# A helical minibinder on a MORN repeat protein

The binder covered a surface of β-strands and adjoining loops, rich in aromatic and aliphatic side chains, on a MORN repeat protein from Candidatus Cloacimonadota. All the complexes described here were models, and the binding outcomes were predicted from them, not measured.

Target sequence: MLFIFIFSLAFGTAFAQNKSEEYLEVKTWKEPKNAVPFKELVLQDSIYLYKDKPFTGIAIERYPNGFLQRAATFVKGKQNGPMLMWYPDGSPQMSANFVNGYLQGRFLGWYNNGSVIYDLMINRGTYAGDNLFDEDASRASSEIEDREGEGPDNDQSQE

Starting binder, 91 residues: DEEKREQLKEILEKIRELIEELAPDDEELQELYEELKELLEKDKDDVEDKDLKKLAKKIVKHIFKEYPDGNGNIIARLVAYIVIGYAVFME

In silico complex, binder last:
């Protein structure tokens, strides 16, 4: 599956199998020729418009130094597919997934040095994942109730 | 140092702006933001790592619980800046 990100508009996204694969995909992400600047989008009634039409495509934002800061995927004016962010030096900062304007699916973030900060699976108002702030493995095995034990996903999912 | 302080100041301002866009009337979230700001304005040696992590997790948990249908772009960026603020502070 070497062509995964060339046509993310087809929604045939293959989830990276591990954090290193996701990091490399974000690090080597290539801006498509037809990307538009985020500042040229207008949010009206929860729909992003480009030249007065619901936007389908990729919008980008840059740091003053010219490096990419953010890239987001849209379908008919709603975020749908990946959103990527980078630090000013070009290293990956975040990879998120959207369905119909909502944050949904894997939500992964990195320190500037490439270590994982968070790796969450989002499902509208709930999440499951290894950790927030990439705590060591010993804490993950012994303190699963860090979310106060009342959410729908932490009741009996595991020990 | 001064560069770290300037970074944290910018991060806190972005967090504040995103909270205002997401949930201008959420008093609990505003109080949590002010707690975060107070910790990040202290010297690193005066703040225990576990306390800052716990507060950041509480904010993130609140956002996902209360705004499942909120603007996902704002939510993702807000969470990212909260976590980056922690990372910068602890460096």
């Amino acid at each position: 599956m070497l062509f995964i990100f060339i046509f993310s508009l087809a929604f045939g996204t293959a989830f990276a199998q591990n954090k290193s694969e996701e990091y490399l995909e974000v690090k080597t992400w290539k801006e498509p020729k037809n990307a538009v600047p985020f500042k040229e989008l207008v949010l009206q009634d929860s729909i992003y418009l480009y030249k007065d039409k619901p936007f389908t495509g990729i919008a980008i934002e840059r740091y003053p130094n010219g490096f990419l800061q953010r890239a987001a995927t849209f379908v008919k004016g709603k975020q749908n597919g990946p959103m990527l962010m980078w630090y000013p030096d070009g290293s990956p900062q975040m990879s998120a997934n959207f369905v119909n304007g909502y944050l949904q699916g894997r939500f992964l973030g990195w320190y500037n040095n490439g270590s994982v900060i968070y790796d969450l699976m989002i499902n509208r108002g709930t999440y499951a994942g290894d950790n927030l702030f990439d705590e060591d493995a010993s804490r993950a095995s012994s303190e699963i109730e860090d979310r106060e034990g009342e959410g729908p996903d932490n009741d009996q999912s595991q020990e | 140092d001064e560069e770290k302080r300037e970074q944290l100041k910018e991060i806190l301002e972005k967090i504040r702006e995103l909270i205002e866009e997401l949930a201008p009337d959420d008093e609990e979230l505003q109080e949590l933001y002010e707690e975060l700001k107070e910790l990040l304005e202290k010297d690193k040696d005066d703040v225990e790592d576990k306390d800052l992590k716990k507060l950041a997790k509480k904010i993130v948990k609140h956002i996902f619980k209360e705004y499942p249908d909120g603007n996902g772009n704002i939510i993702a960026r807000l969470v990212a800046y909260i976590v980056i603020g922690y990372a910068v502070f602890m460096e």

The binder met the target through helix 3, helix 4 and the loop between them. Its F64 and A76 lay against target L103 and F107, while its K53, A56, K57, V83 and Y86 surrounded target F133. Each trial mutated the running best, initially the starting design.

## Helix 3, the loop and the L103/F107 patch

Trial 1 combined A56→M, F64→W and Y86→F, and ranked far lower. Binder F64, in helix 3, had nestled among target L103, F107, I122 and Y127, while A56 and Y86 had touched target F133. The variant had no reliable placement on the target. Tryptophan may have been too bulky for the phenylalanine's site, though the other mutations could have contributed.

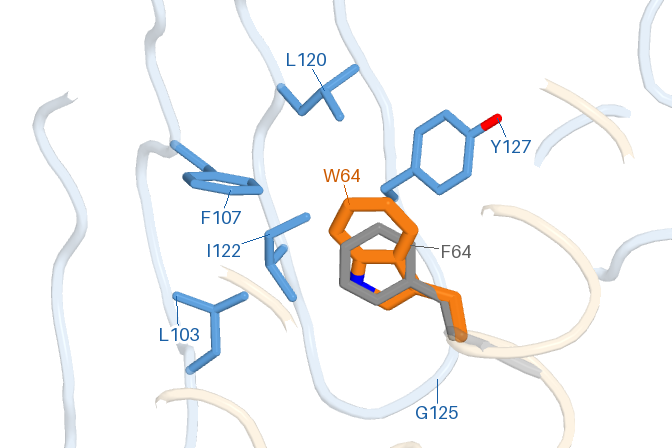
F64→W overlaid on the earlier pose near target L103, F107, I122 and Y127, with the old side chain gray, the new one orange and target residues blue. Throughout, dashed lines are the polar contacts of just the one model drawn; only those that persist from model to model count as bonds in the text.

In trial 2, K53→R, D69→G and Y81→Q gave a design predicted to bind more weakly. Binder K53 had rested on target F133, and Y81 in helix 4 had only grazed the target. Loop residue D69 had touched target Y102 and formed a salt bridge with R124. Glycine cannot make that bridge and tends to loosen a loop, but the pose was too uncertain to confirm this explanation.

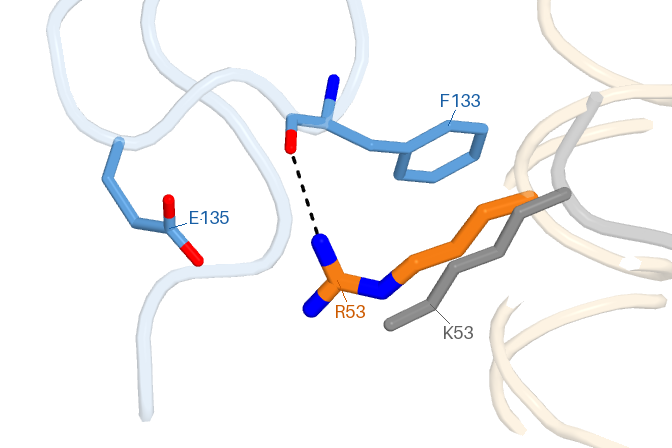
K53→R beside target F133 and E135.

Trial 3 made A76→V and I84→L in helix 4, and the model judged it less likely to bind. Valine kept the alanine's contacts with target L103 and F107 and also reached M94, A96 and F98. Leucine kept target Y87 but lost Q93. The binder shifted: its V60 gained target F133, but its K53 and Y86 came away from that ring. A branched side chain at 76 may have displaced a closely seated helix, at a cost elsewhere.

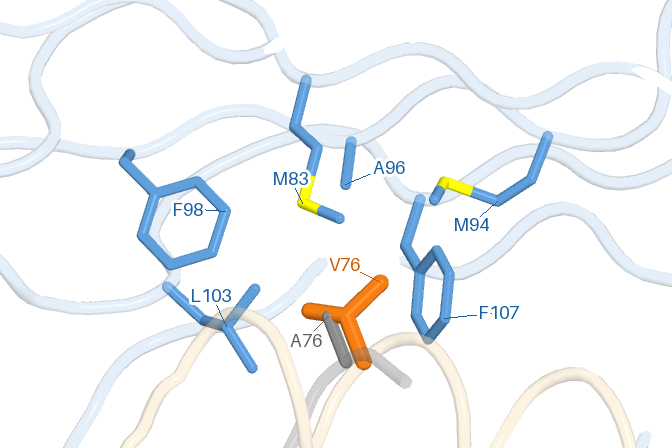
A76→V among target M94, A96, F98, L103 and F107.

K61→R and F64→E, both in helix 3, ranked lower in trial 4. Binder K61 had made no persistent contact, so suspicion fell on placing a carboxylate in the hydrophobic site that F64 had filled. The model could not place this variant with confidence.

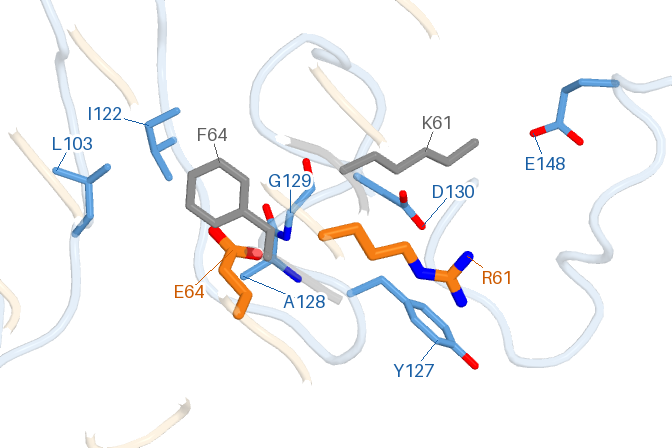
F64→E and K61→R near target L103, I122, Y127 and D130.

With F64→G and G70→N, trial 5 was expected to be a much weaker binder. Loop residue G70 had merely brushed target Y102, whereas glycine at 64 removed the whole ring from the L103/F107 patch and probably destabilized helix 3 too. No dependable pose emerged.

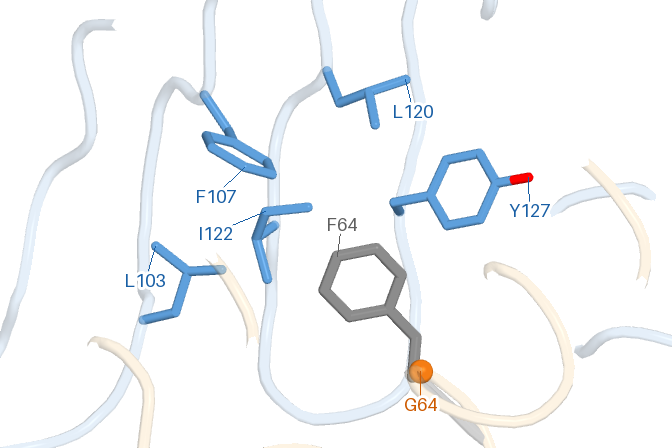
F64→G overlaid on the earlier pose, with target L103, F107, I122 and Y127.

Trial 6 brought together F64→Q, D69→E and A76→I, and was predicted to bind far more weakly. Its pose was unresolved. Glutamate preserved the charge that had paired with target R124, but both binder residues facing target L103 and F107 changed character, one becoming polar and the other bulky. Either could have spoiled the fit.

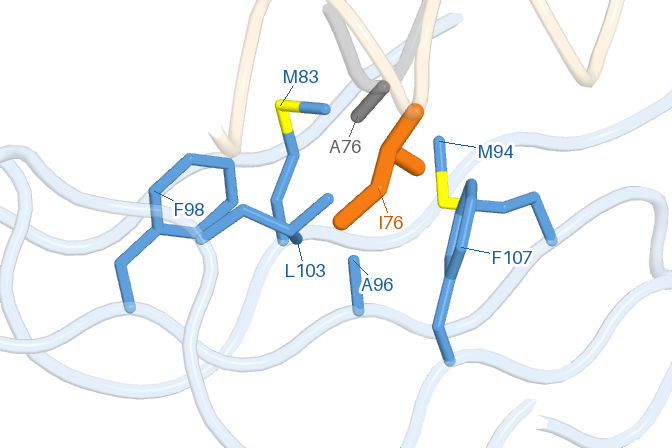
A76→I overlaid on the earlier pose, with target M94, F98, L103 and F107.

The pair K53→E and P68→L lowered the ranking in trial 7. Binder K53 had lain on target F133, and P68 against target R124 and G125. Glutamate may have been repelled by nearby target E135, and losing proline may have relaxed the loop. Without a trustworthy pose, both remained conjectures.

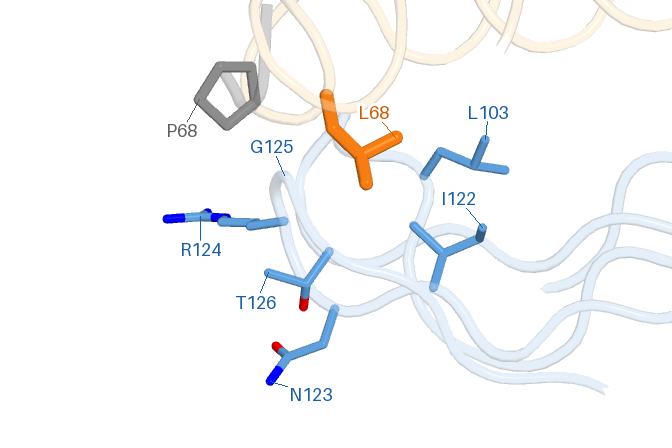
P68→L overlaid on the earlier pose, beside target R124 and G125.

## Helix 4 and the F133 patch

Trial 8 introduced V83→M and F89→L in helix 4, and was predicted to bind much more tightly. Methionine retained the valine's contacts with target I117, Y118 and F133 and extended to L132, while binder Y81 settled against target M85. Neither residue at 89 touched the target consistently. A longer, flexible side chain filling the hydrophobic site at 83 was the likelier explanation, although it was not tested alone. This design became the running best.

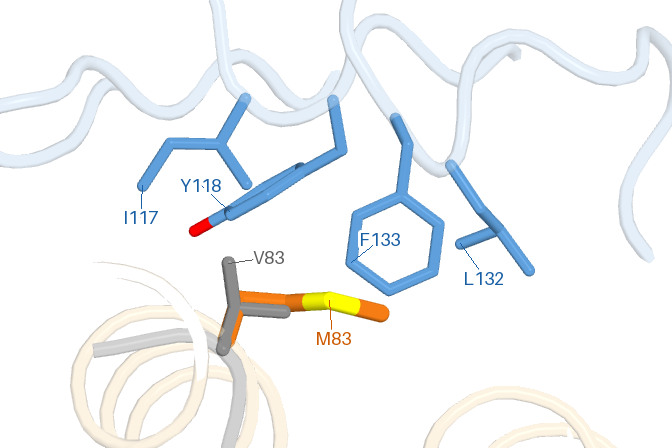
V83→M among target I117, Y118, L132 and F133.

V60→R and A80→H made trial 9 far less likely to bind, by the model. Both original residues had touched the target only lightly. The arginine, in helix 3, formed a salt bridge with target D130, and the histidine met target Q93 and M94 and hydrogen-bonded to Y118. However, binder K57 lost target L132, and binder N73 lost its hold on target Q79. The larger side chains may have gained their contacts by disturbing the surrounding fit.

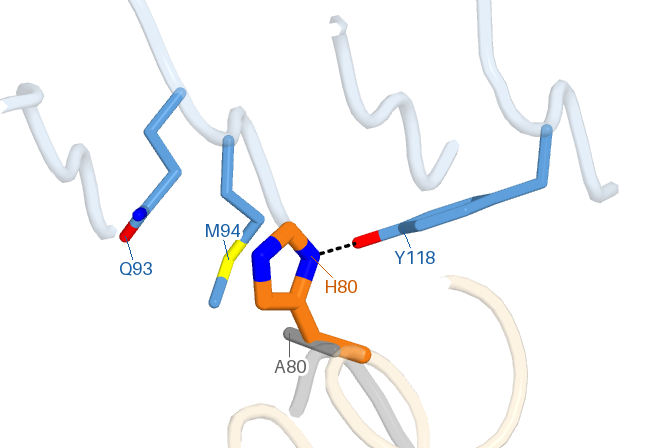
A80→H with target Q93, M94 and Y118.

In trial 10, E6→K, A56→I and I84→A ranked higher. Position 6, in helix 1, stayed out of the interface. Isoleucine offered target F133 a larger hydrophobic surface than alanine had, while A84 largely withdrew from target Y87 and Q93. Binder D69 lost target Y102, but along helix 4, A80 now leaned on target M94, Y81 hydrogen-bonded to target Q69, and Y86 reached target Y111. Trimming position 84 may have let the helix sit closer. All three mutations were carried forward.

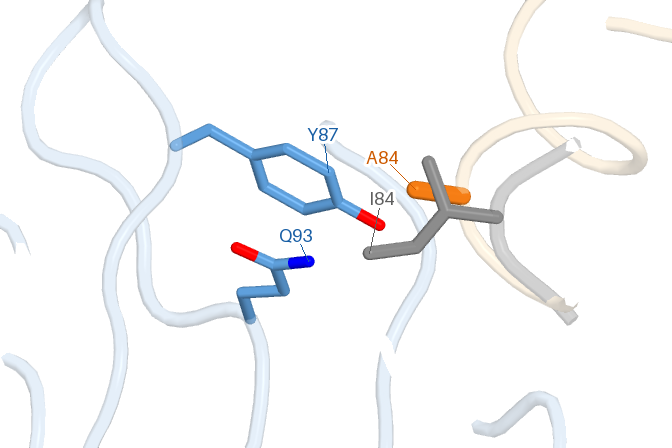
I84→A opposite target Y87 and Q93.

## The start of helix 4 and its neighbors

Trial 11, with F64→K, R77→F and E91→K, was expected to be a far weaker binder. The binder adopted a different pose, in which K64 had left the L103/F107 patch to touch target L43 and pair with D130. Binder R77 had sat against the like-charged target R70; phenylalanine kept that neighbor and spread over target F38, M83, L84, M85 and M94. The terminal residue lost its glancing contact with target Y111 and N112. Losing the F64 anchor plausibly outweighed the new packing.

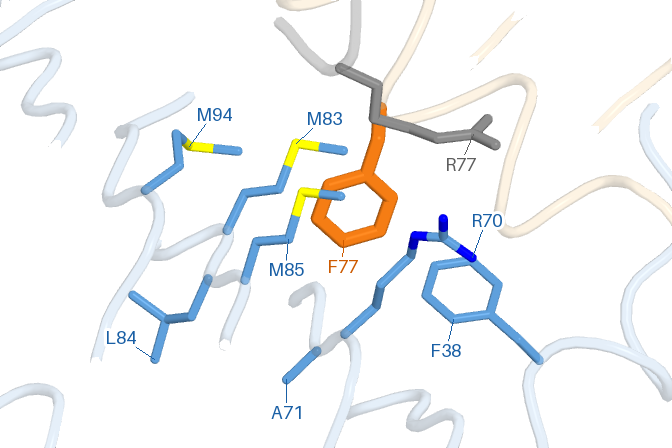
R77→F among target F38, R70, M83, M85 and M94.

E48→D, N73→M and R77→M left the ranking essentially unchanged in trial 12. Loop position 48 made no lasting contact. Binder M73 traded the asparagine's hydrogen bonds to target R70 and Q79 for packing against F38, F74, Q79 and M83. Binder M77 removed the charge beside target R70 and reached target M83 and M85, while binder Y86 lost target Y111. Gains and losses may have cancelled, and the running best stayed as it was.

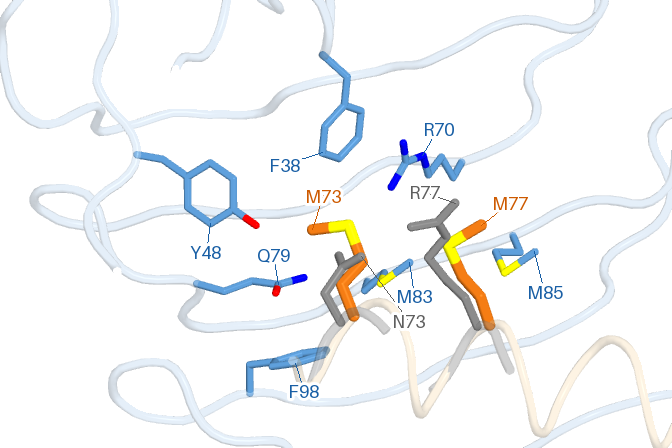
N73→M and R77→M near target F38, R70, Q79, M83 and M85.

Trial 13 tested K53→S and R77→Q, and was predicted to bind more weakly. Serine still touched target F133 but lacked the salt bridge that K53 by then made with target E135. Glutamine stayed against target R70 and added M83. The lost bridge could explain the decline; as in the previous two trials, neutralizing position 77 brought no evident benefit.

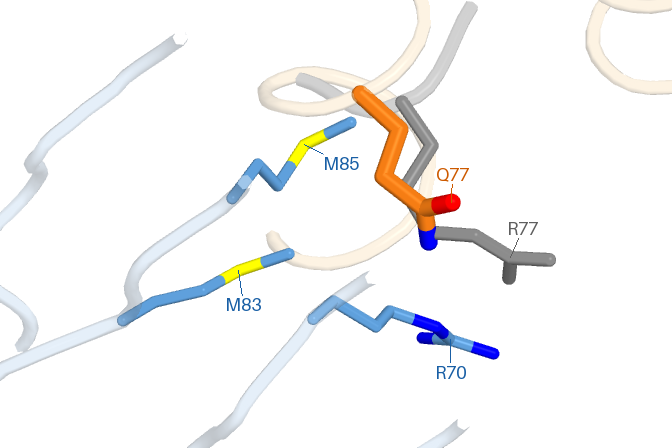
R77→Q beside target R70, M83 and M85.

The ranking fell sharply in trial 14, which made G72→Q and V79→E. Glycine had by then only skimmed the target, whereas glutamine pressed on target F98, G101 and Y102. Glutamate took the valine's place against target F107, a poor environment for a charge. Binder F64, A76 and M83 lost target I122, F107 and I117, respectively, suggesting a disturbed hydrophobic center despite small gains elsewhere.

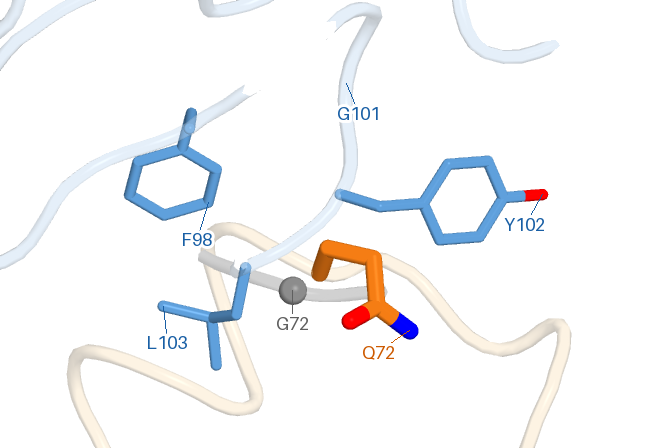
G72→Q with target F98, G101, Y102 and L103.

Trial 15 paired G72→N with N73→M, and was expected to be a stronger binder. Where glycine had offered little, asparagine lay against target F98, Y102 and L103 and hydrogen-bonded to the L103 backbone. Methionine again replaced polar bonds with packing, here on target F38, Y48, F74, Q79 and M83. Binder D69 also regained its salt bridge with target R124. N73→M had given no net gain in trial 12, so N72 or the combination may have mattered, though the accompanying mutations differed. This became the running best.

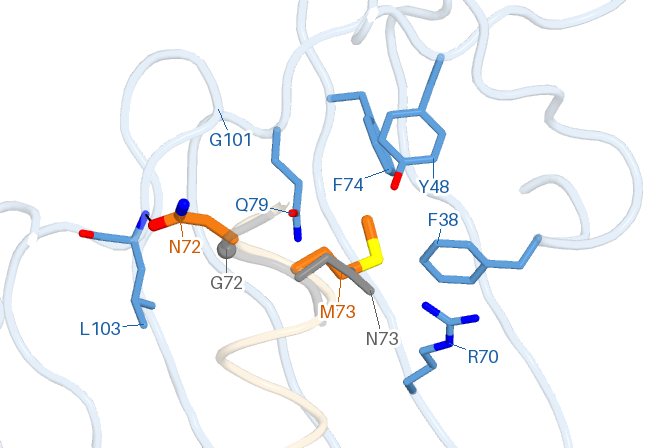
N73→M and G72→N near target F38, Y48, F74, Q79 and L103.

In trial 16, K57→L, N71→L and Y86→V produced a design far less likely to bind, by the model. Binder K57 had lain across target L132 and F133, loop residue N71 had hydrogen-bonded to target Y48, and Y86 had spanned target Y111 and F133. Leucine cannot make that hydrogen bond, and valine lacks tyrosine's reach, but with no credible pose the effects could not be separated.

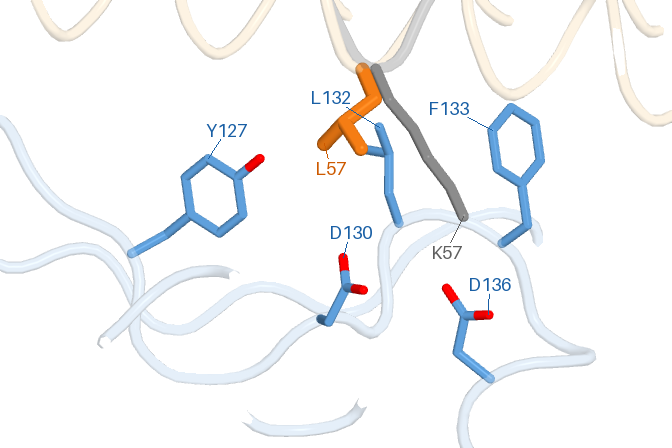
K57→L overlaid on the earlier pose, near target L132 and F133.

## The whole interface

The best design overall came from trial 15. It carried E6→K, A56→I, G72→N, N73→M, V83→M, I84→A and F89→L, had a confidently modeled interface, and ranked far above the start.

Final binder: DEEKRKQLKEILEKIRELIEELAPDDEELQELYEELKELLEKDKDDVEDKDLKKLIKKIVKHIFKEYPDGNNMIIARLVAYIMAGYAVLME

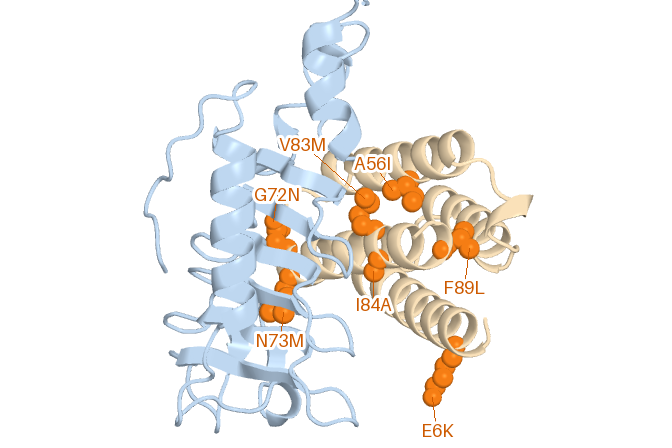
The final complex, with the target pale blue, the binder pale orange and the side chains that differ from the start as orange spheres.

Although mutations always came in groups, the predictions favored a consistent hydrophobic center: binder F64 among target L103, F107, I122 and Y127, supported by a small A76 and a nonpolar V79. Every design that replaced F64 ranked lower. Around target F133, they favored methionine at binder position 83, isoleucine at 56 and tyrosine at 86, with lysines at 53 and 57.

At the other end of helix 4, the predictions favored binder N72 bonding to the target L103 backbone and M73 among the target's aromatic rings, with binder D69 and N71 available for target R124 and Y48. They disfavored designs with added bulk at binder positions 76 or 80, or a charge at 60, 64 or 79. Extra contacts tended to accompany better predictions only when the existing hydrophobic fit survived.